# Side-chain swaps in a minibinder against an HPF/RaiA family protein

The target was an HPF/RaiA family ribosome-associated protein from *Thiohalocapsa*.

Target sequence: MSVRITGDTLALDRKLNRRINRLAADLGQSAPDQPLDLQARIAEEFDQLRGHRVRCELVATLPGKRQIIVREAQKKAEDAIDAAFGGLRTKLRRLRIRSLSKAGAADDLRATGT

Starting minibinder sequence: GYKLKVDIDLNTGDFAIQLVPADSPEARRPFQEGPRAIPATSAEEAARKLREHVREQGVPISEEELERLIRELLRALQ

The two are predicted to dock like this:
Amino acid sequence: MSVRITGDTLALDRKLNRRINRLAADLGQSAPDQPLDLQARIAEEFDQLRGHRVRCELVATLPGKRQIIVREAQKKAEDAIDAAFGGLRTKLRRLRIRSLSKAGAADDLRATGT
Amino acid sequence: GYKLKVDIDLNTGDFAIQLVPADSPEARRPFQEGPRAIPATSAEEAARKLREHVREQGVPISEEELERLIRELLRALQ
Repeated sequence: MSVRITGDTLALDRKLNRRINRLAADLGQSAPDQPLDLQARIAEEFDQLRGHRVRCELVATLPGKRQIIVREAQKKAEDAIDAAFGGLRTKLRRLRIRSLSKAGAADDLRATGT
Repeated sequence: GYKLKVDIDLNTGDFAIQLVPADSPEARRPFQEGPRAIPATSAEEAARKLREHVREQGVPISEEELERLIRELLRALQ
């Protein structure tokens, strides 16, 4: 598993880097049969209704060039990261369940949405 | 104004920074590797190279704003 972080200077924050590294490692353990590469984009943004927020976008690249994308924004960076990894875990679980349900049929499972 | 774009590889700990105008479309786009990226392995190295880049390229950034960005960079890595 490779992990890259991009964005503004929040991407260099050592506490956030450790949090992302831990969550990525946990994700890899829960699905060891699906090696993936992870890119996280973390940046501050302004929302006219909600003020300053932190956006965390995760792009997971699976074998066969399939990608899963999750986007979250929260007031605190840690919360945005946690929410994004939770969403990614849910999407990976749903993909695994669909693959198991269609065993014996042609595997045409694809990520829904772009 | 100016801002820093950042890219870091958690497997190696190596990173790069890029100085971009804050109001430009470039500031909102994902980091792209290239000749304008400043690679570094420490905050001190990044700060030194950023100052050199500004001087050598004649970047029209105020000294006050440059020092603010450098403080932000150093704080992020503490």

All structures and binding outcomes described here were computed, and none was measured.

## Trial 1: A76L

The A76L variant was compared with the starting design, and its predicted binding was worse. Ala76, in the binder's second helix, rested against target Leu12. Leucine kept that contact and also reached target Thr9, but binder Phe15 lost its packing against Leu12. In these surroundings, the larger side chain may have gained its contact at a neighbour's expense.

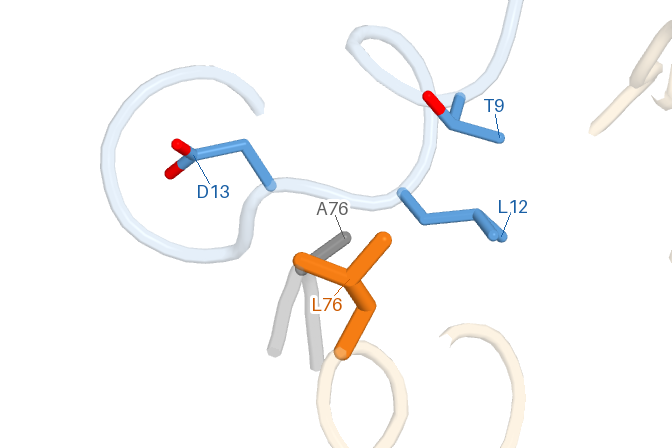
The A76L swap, with the old side chain in gray, the new one in orange, and target Thr9, Leu12 and Asp13 in blue. Only one of the repeated predictions is pictured each time, with dashes for its possible hydrogen bonds; the text counts only contacts that most of the models share.

## Trial 2: I17A

With I17A made, binding was expected to be poorer. Ile17, in the binder's second strand, had no consistent contact with the target, yet the alanine variant could not be placed with confidence. The contacts did not explain this, though isoleucine may have supported the binder's own fold.

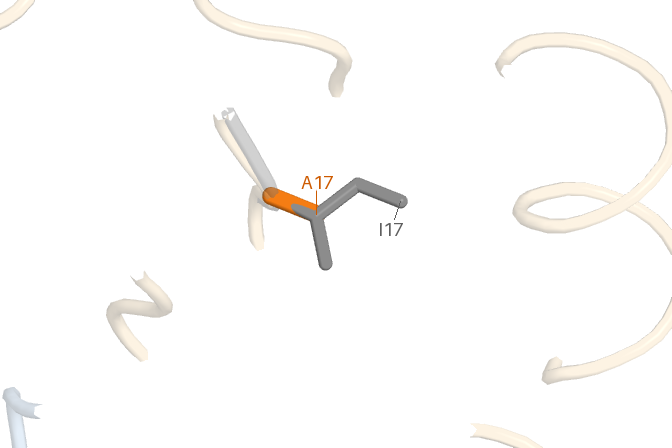
The I17A swap, with no target residue near enough to be drawn.

## Trial 3: D9T

Under D9T, modelled binding was worse. Asp9, in the binder's first strand, formed a salt bridge with target Arg4, and with threonine the arrangement of the complex became uncertain. Threonine generally suits a strand, but it is neutral, so the loss of the charge pair was a likely cause.

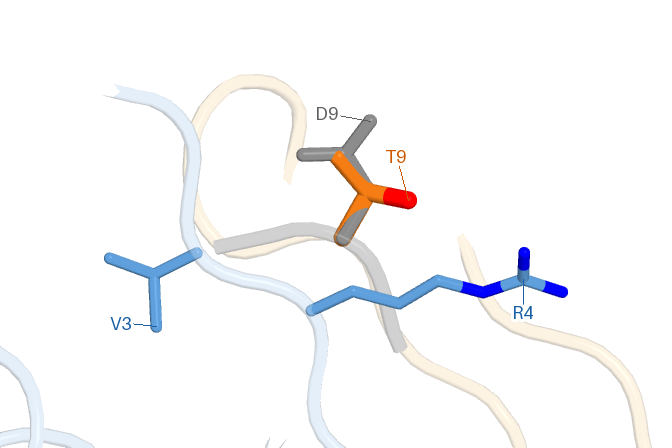
The D9T swap beside target Val3 and Arg4.

## Trial 4: A76G

Introduced into the starting design, A76G impaired predicted binding. Where alanine had packed against target Leu12, glycine only grazed Leu12, Asp13 and Arg14, and binder Ile8 lost its packing against target Ile5. Removing the methyl group probably cost nonpolar surface and may also have loosened the end of the helix.

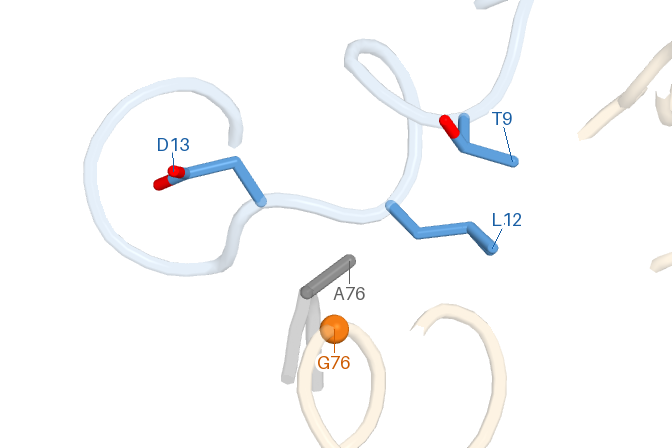
The A76G swap with target Thr9, Leu12 and Asp13.

## Trial 5: V6E

The V6E variant was assessed against the best design so far, still the starting sequence, and its computed binding was far worse. Val6, in the binder's first strand, shared a backbone hydrogen bond with target Gly7 and lay against Asp8, Ala11 and Leu12. Glutamate gave no reliable binding mode. Its charge was presumably unwelcome beside two nonpolar side chains and an aspartate.

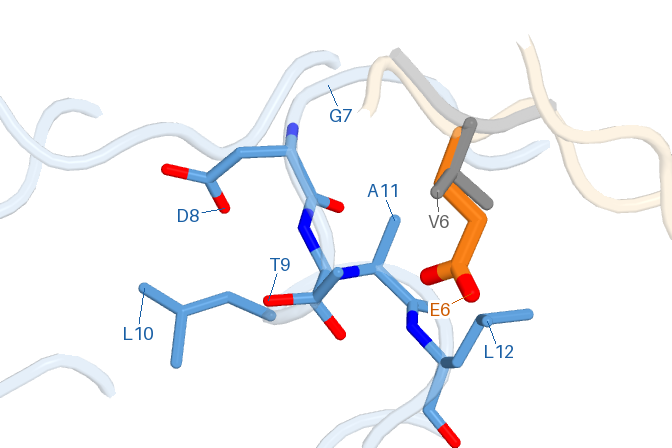
The V6E variant laid onto the earlier design's pose, with target Gly7 through Leu12.

## Trial 6: E72I

Once E72I was made, the prediction was for poorer binding. Glu72, in the binder's second helix, formed a hydrogen bond with target Thr9. An isoleucine side chain cannot make such a bond, which may be why the variant had no well-defined position on the target.

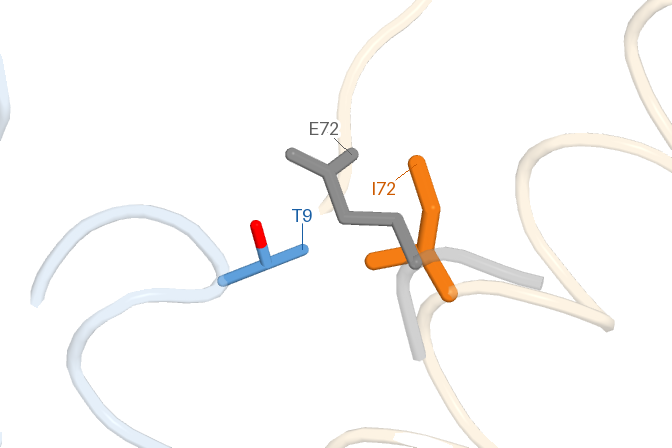
The E72I swap next to target Thr9.

## Trial 7: N11M

Under N11M, predicted binding was about the same, and the swap was not kept. Asn11, in a binder loop, made hydrogen bonds to the backbone of target Met1 and Val3, whereas methionine merely brushed Met1, Ser2 and Val3. Bonds so near the end of the target chain may have been worth little, or methionine may have offset their loss.

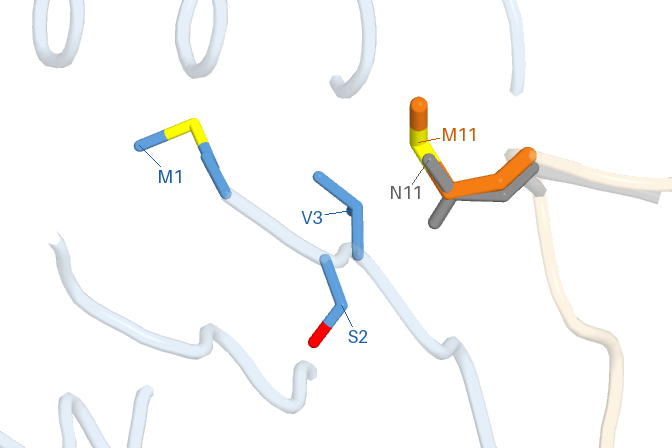
The N11M swap with target Met1, Ser2 and Val3.

## Trial 8: L73Q

Placed in the best design so far, L73Q severely impaired modelled binding. Leu73, in the binder's second helix, made only glancing contact with target Leu12, yet glutamine left the complex without a dependable structure. So light a contact hardly explained the loss. The leucine may have belonged to a nonpolar core holding the helix against the binder's strands.

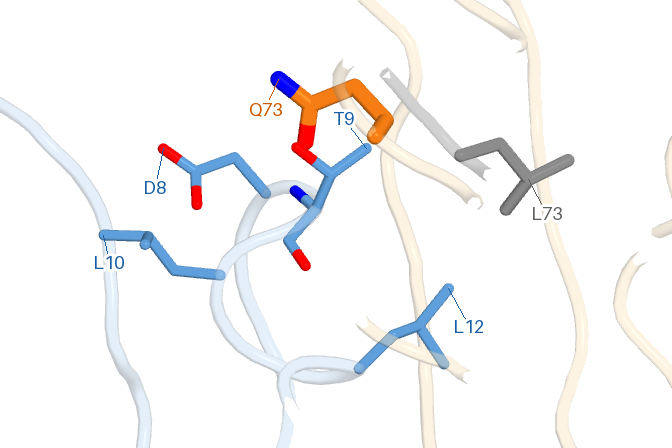
The L73Q variant laid onto the earlier design's pose, with target Asp8, Thr9, Leu10 and Leu12.

## Trial 9: L4V

The L4V variant was weighed against the best design so far, and its predicted binding was worse. At this position in the binder's first strand, both leucine and valine leaned on target Thr9, so the contacts offered no clear explanation. The shorter valine may have filled the space less well.

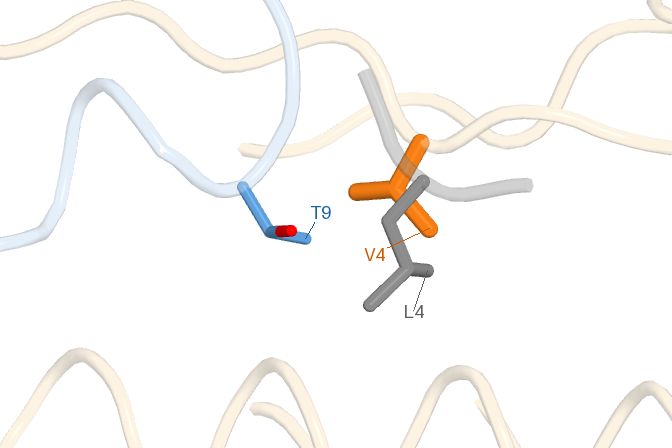
The L4V swap beside target Thr9.

## Trial 10: L77M

With L77M made, binding was expected to be better. Leu77, near the end of the binder's second helix, packed against target Leu12. Methionine preserved this contact and added a backbone hydrogen bond to target Arg14, while binder Leu10 gained packing against target Ile20. The flexible, unbranched side chain may have let the partners settle more closely. L77M was carried forward.

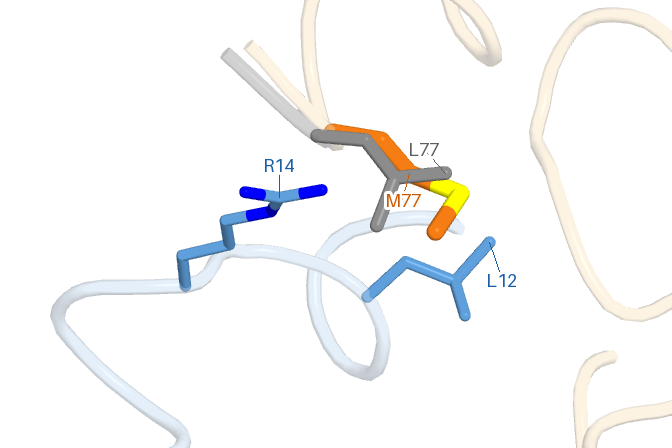
The L77M swap with target Leu12 and Arg14.

## Trial 11: L4D

Under L4D, computed binding was far worse than for the L77M design. Binder Leu4 had rested on target Thr9, and the aspartate variant could not be positioned reliably. Together with the valine result, this suggested that shortening the side chain was costly, and that making it both short and charged was much more so.

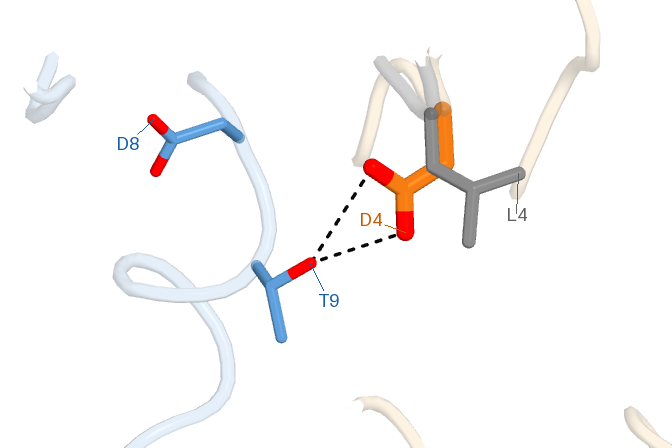
The L4D swap near target Asp8 and Thr9.

## Trial 12: R28Q

Introduced into the best design so far, R28Q left predicted binding essentially unaltered and was not retained. Neither arginine nor glutamine at this binder loop position kept a lasting contact with the target, consistent with a charge that contributed little to recognition.

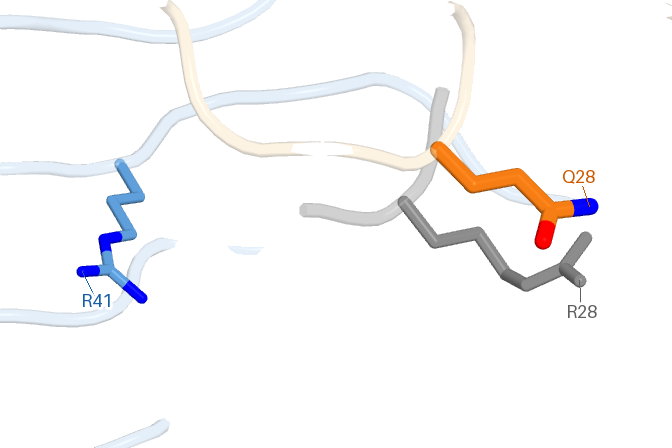
The R28Q swap with target Arg41.

## Trial 13: N11L

The N11L variant was compared with the best design so far, and its modelled binding was worse. Leucine gave up the hydrogen bonds from binder Asn11 to target Met1 and Val3 and only skimmed Val3. Binder Leu10 also lost its packing against target Ile20. Since methionine had shed the same bonds without clear penalty in the starting design, the disturbance to Leu10 may have mattered more.

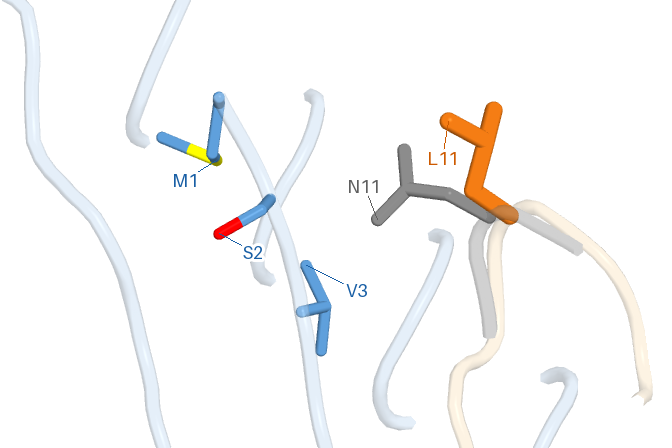
The N11L swap beside target Met1, Ser2 and Val3.

## Trial 14: D9I

Once D9I was made, binding was expected to be far poorer. Isoleucine could not replace the salt bridge between binder Asp9 and target Arg4, and no trustworthy complex emerged. Both neutral replacements had now fared worse than aspartate, the nonpolar one more so, which pointed to a preference for negative charge here.

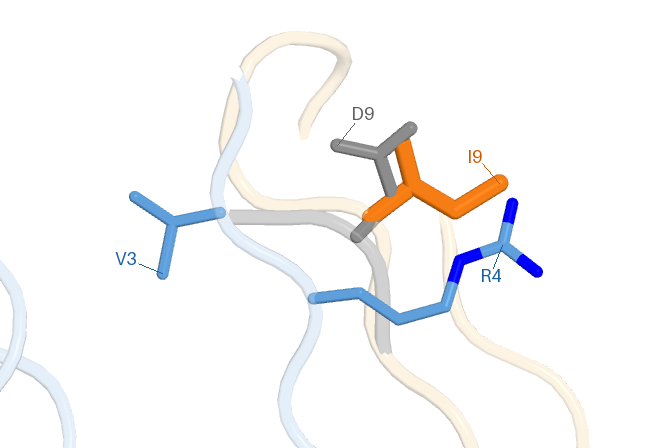
The D9I swap with target Val3 and Arg4.

## Trial 15: R28A

Under R28A, predicted binding was roughly unchanged. Binder Arg28 had no persistent target contact. Alanine made a backbone hydrogen bond to target Arg41, and binder Ala76 regained packing against target Leu12, which it lacked in the L77M design. These additions brought no evident benefit, and arginine stayed.

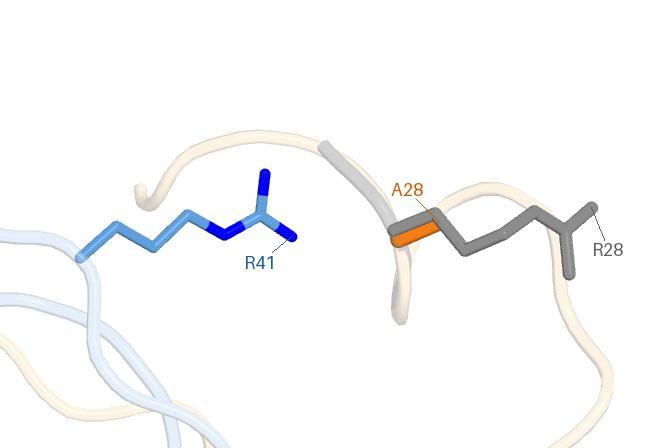
The R28A swap near target Arg41.

## Trial 16: A76L

Placed in the best design so far, which now carried Met77, A76L boosted predicted binding. In this background, binder Ala76 lay against target Thr9. Leucine packed against both Thr9 and Asp13 and formed a backbone-to-backbone hydrogen bond with target Arg14, while binder Leu73 gained packing against target Leu12.

The same swap had been unfavorable in the first trial, and the two backgrounds differed only at position 77. Methionine may have shifted the end of the helix enough to accommodate a larger neighbour. A76L was carried forward with L77M.

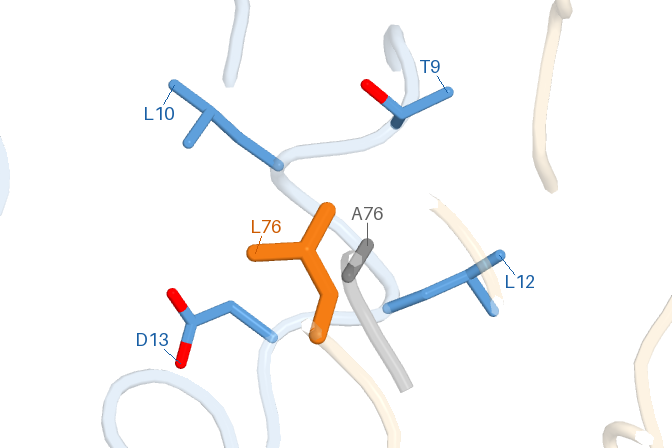
The A76L swap with target Thr9, Leu10, Leu12 and Asp13.

## Trial 17: K5R

The K5R variant was assessed against the best design so far, and its computed binding was far worse. Lys5, in the binder's first strand, made only faint contact with target Gly7, and arginine made no consistent contact at all. The charge was conserved, and the contacts did not account for so large a loss.

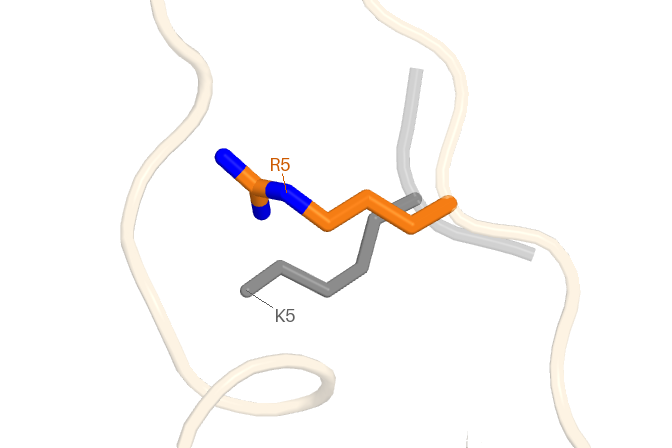
The K5R swap, with the old binder laid onto the new pose and no target residue near enough to be drawn.

## Trial 18: I8L

With I8L made, binding was expected to be better. Isoleucine and leucine at this position in the binder's first strand both formed a backbone-to-backbone hydrogen bond with target Ile5 and packed against it. The unchanged contacts left the gain unexplained, though moving the side chain's branch point may have improved the fit. The swap was kept.

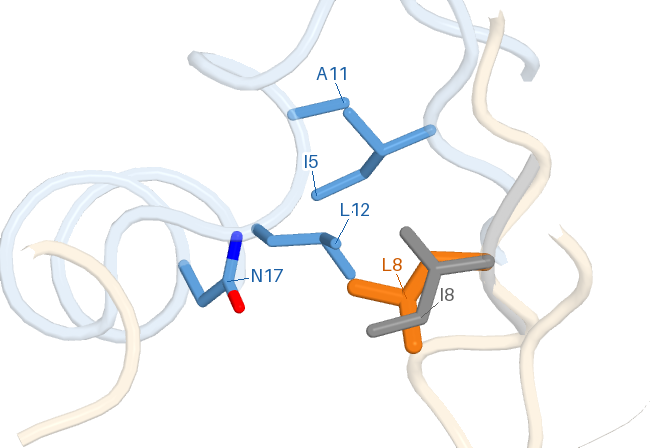
The I8L swap with target Ile5, Ala11, Leu12 and Asn17.

## The design with I8L, A76L and L77M

The best design overall carried I8L, A76L and L77M. Its predicted binding was far better than that of the starting design, and its interface was modelled with confidence.

Final sequence: GYKLKVDLDLNTGDFAIQLVPADSPEARRPFQEGPRAIPATSAEEAARKLREHVREQGVPISEEELERLIRELLRLMQ

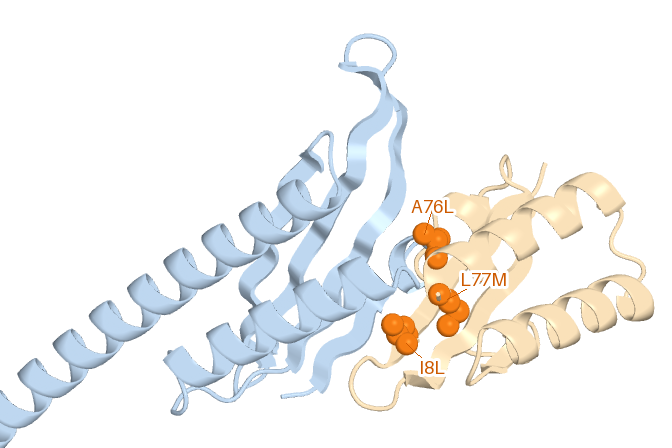
The whole final complex, with the target in pale blue, the binder in pale orange, and the side chains changed by I8L, A76L and L77M as orange spheres.

## What the target wanted from a binder

The predictions favored a binder strand paired with the start of the target chain, with backbone hydrogen bonds joining binder Val6, Leu8 and the adjoining loop residue Leu10 to target Gly7, Ile5 and Val3, respectively. These nonpolar residues alternated with binder Asp7 and Asp9, which both formed salt bridges with target Arg4. Leucine was preferred to isoleucine at position 8. Binder Asp7 and Leu10 were never varied, so their roles rested on modelled contacts alone.

The predictions also favored nonpolar side chains around target Leu12, supplied by binder Val6, Phe15, Leu73 and Met77. Target Thr9 took packing from binder Leu4 and Leu76 and a hydrogen bond from Glu72, while binder Leu76 and Met77 engaged target Arg14 through backbone hydrogen bonds. Leucine at position 76 helped only once Met77 was present.

Binder position 28 tolerated both replacements tried, and position 11 accepted methionine in the starting design but not leucine later. The swaps to avoid, by these predictions, put negative charge at binder positions 4 or 6, put glutamine at 73, removed the acids at 9 or 72, or trimmed the side chains at 4, 17 or 76. Even an exchange as mild as K5R was strongly disfavored, so position 5 was best left as lysine.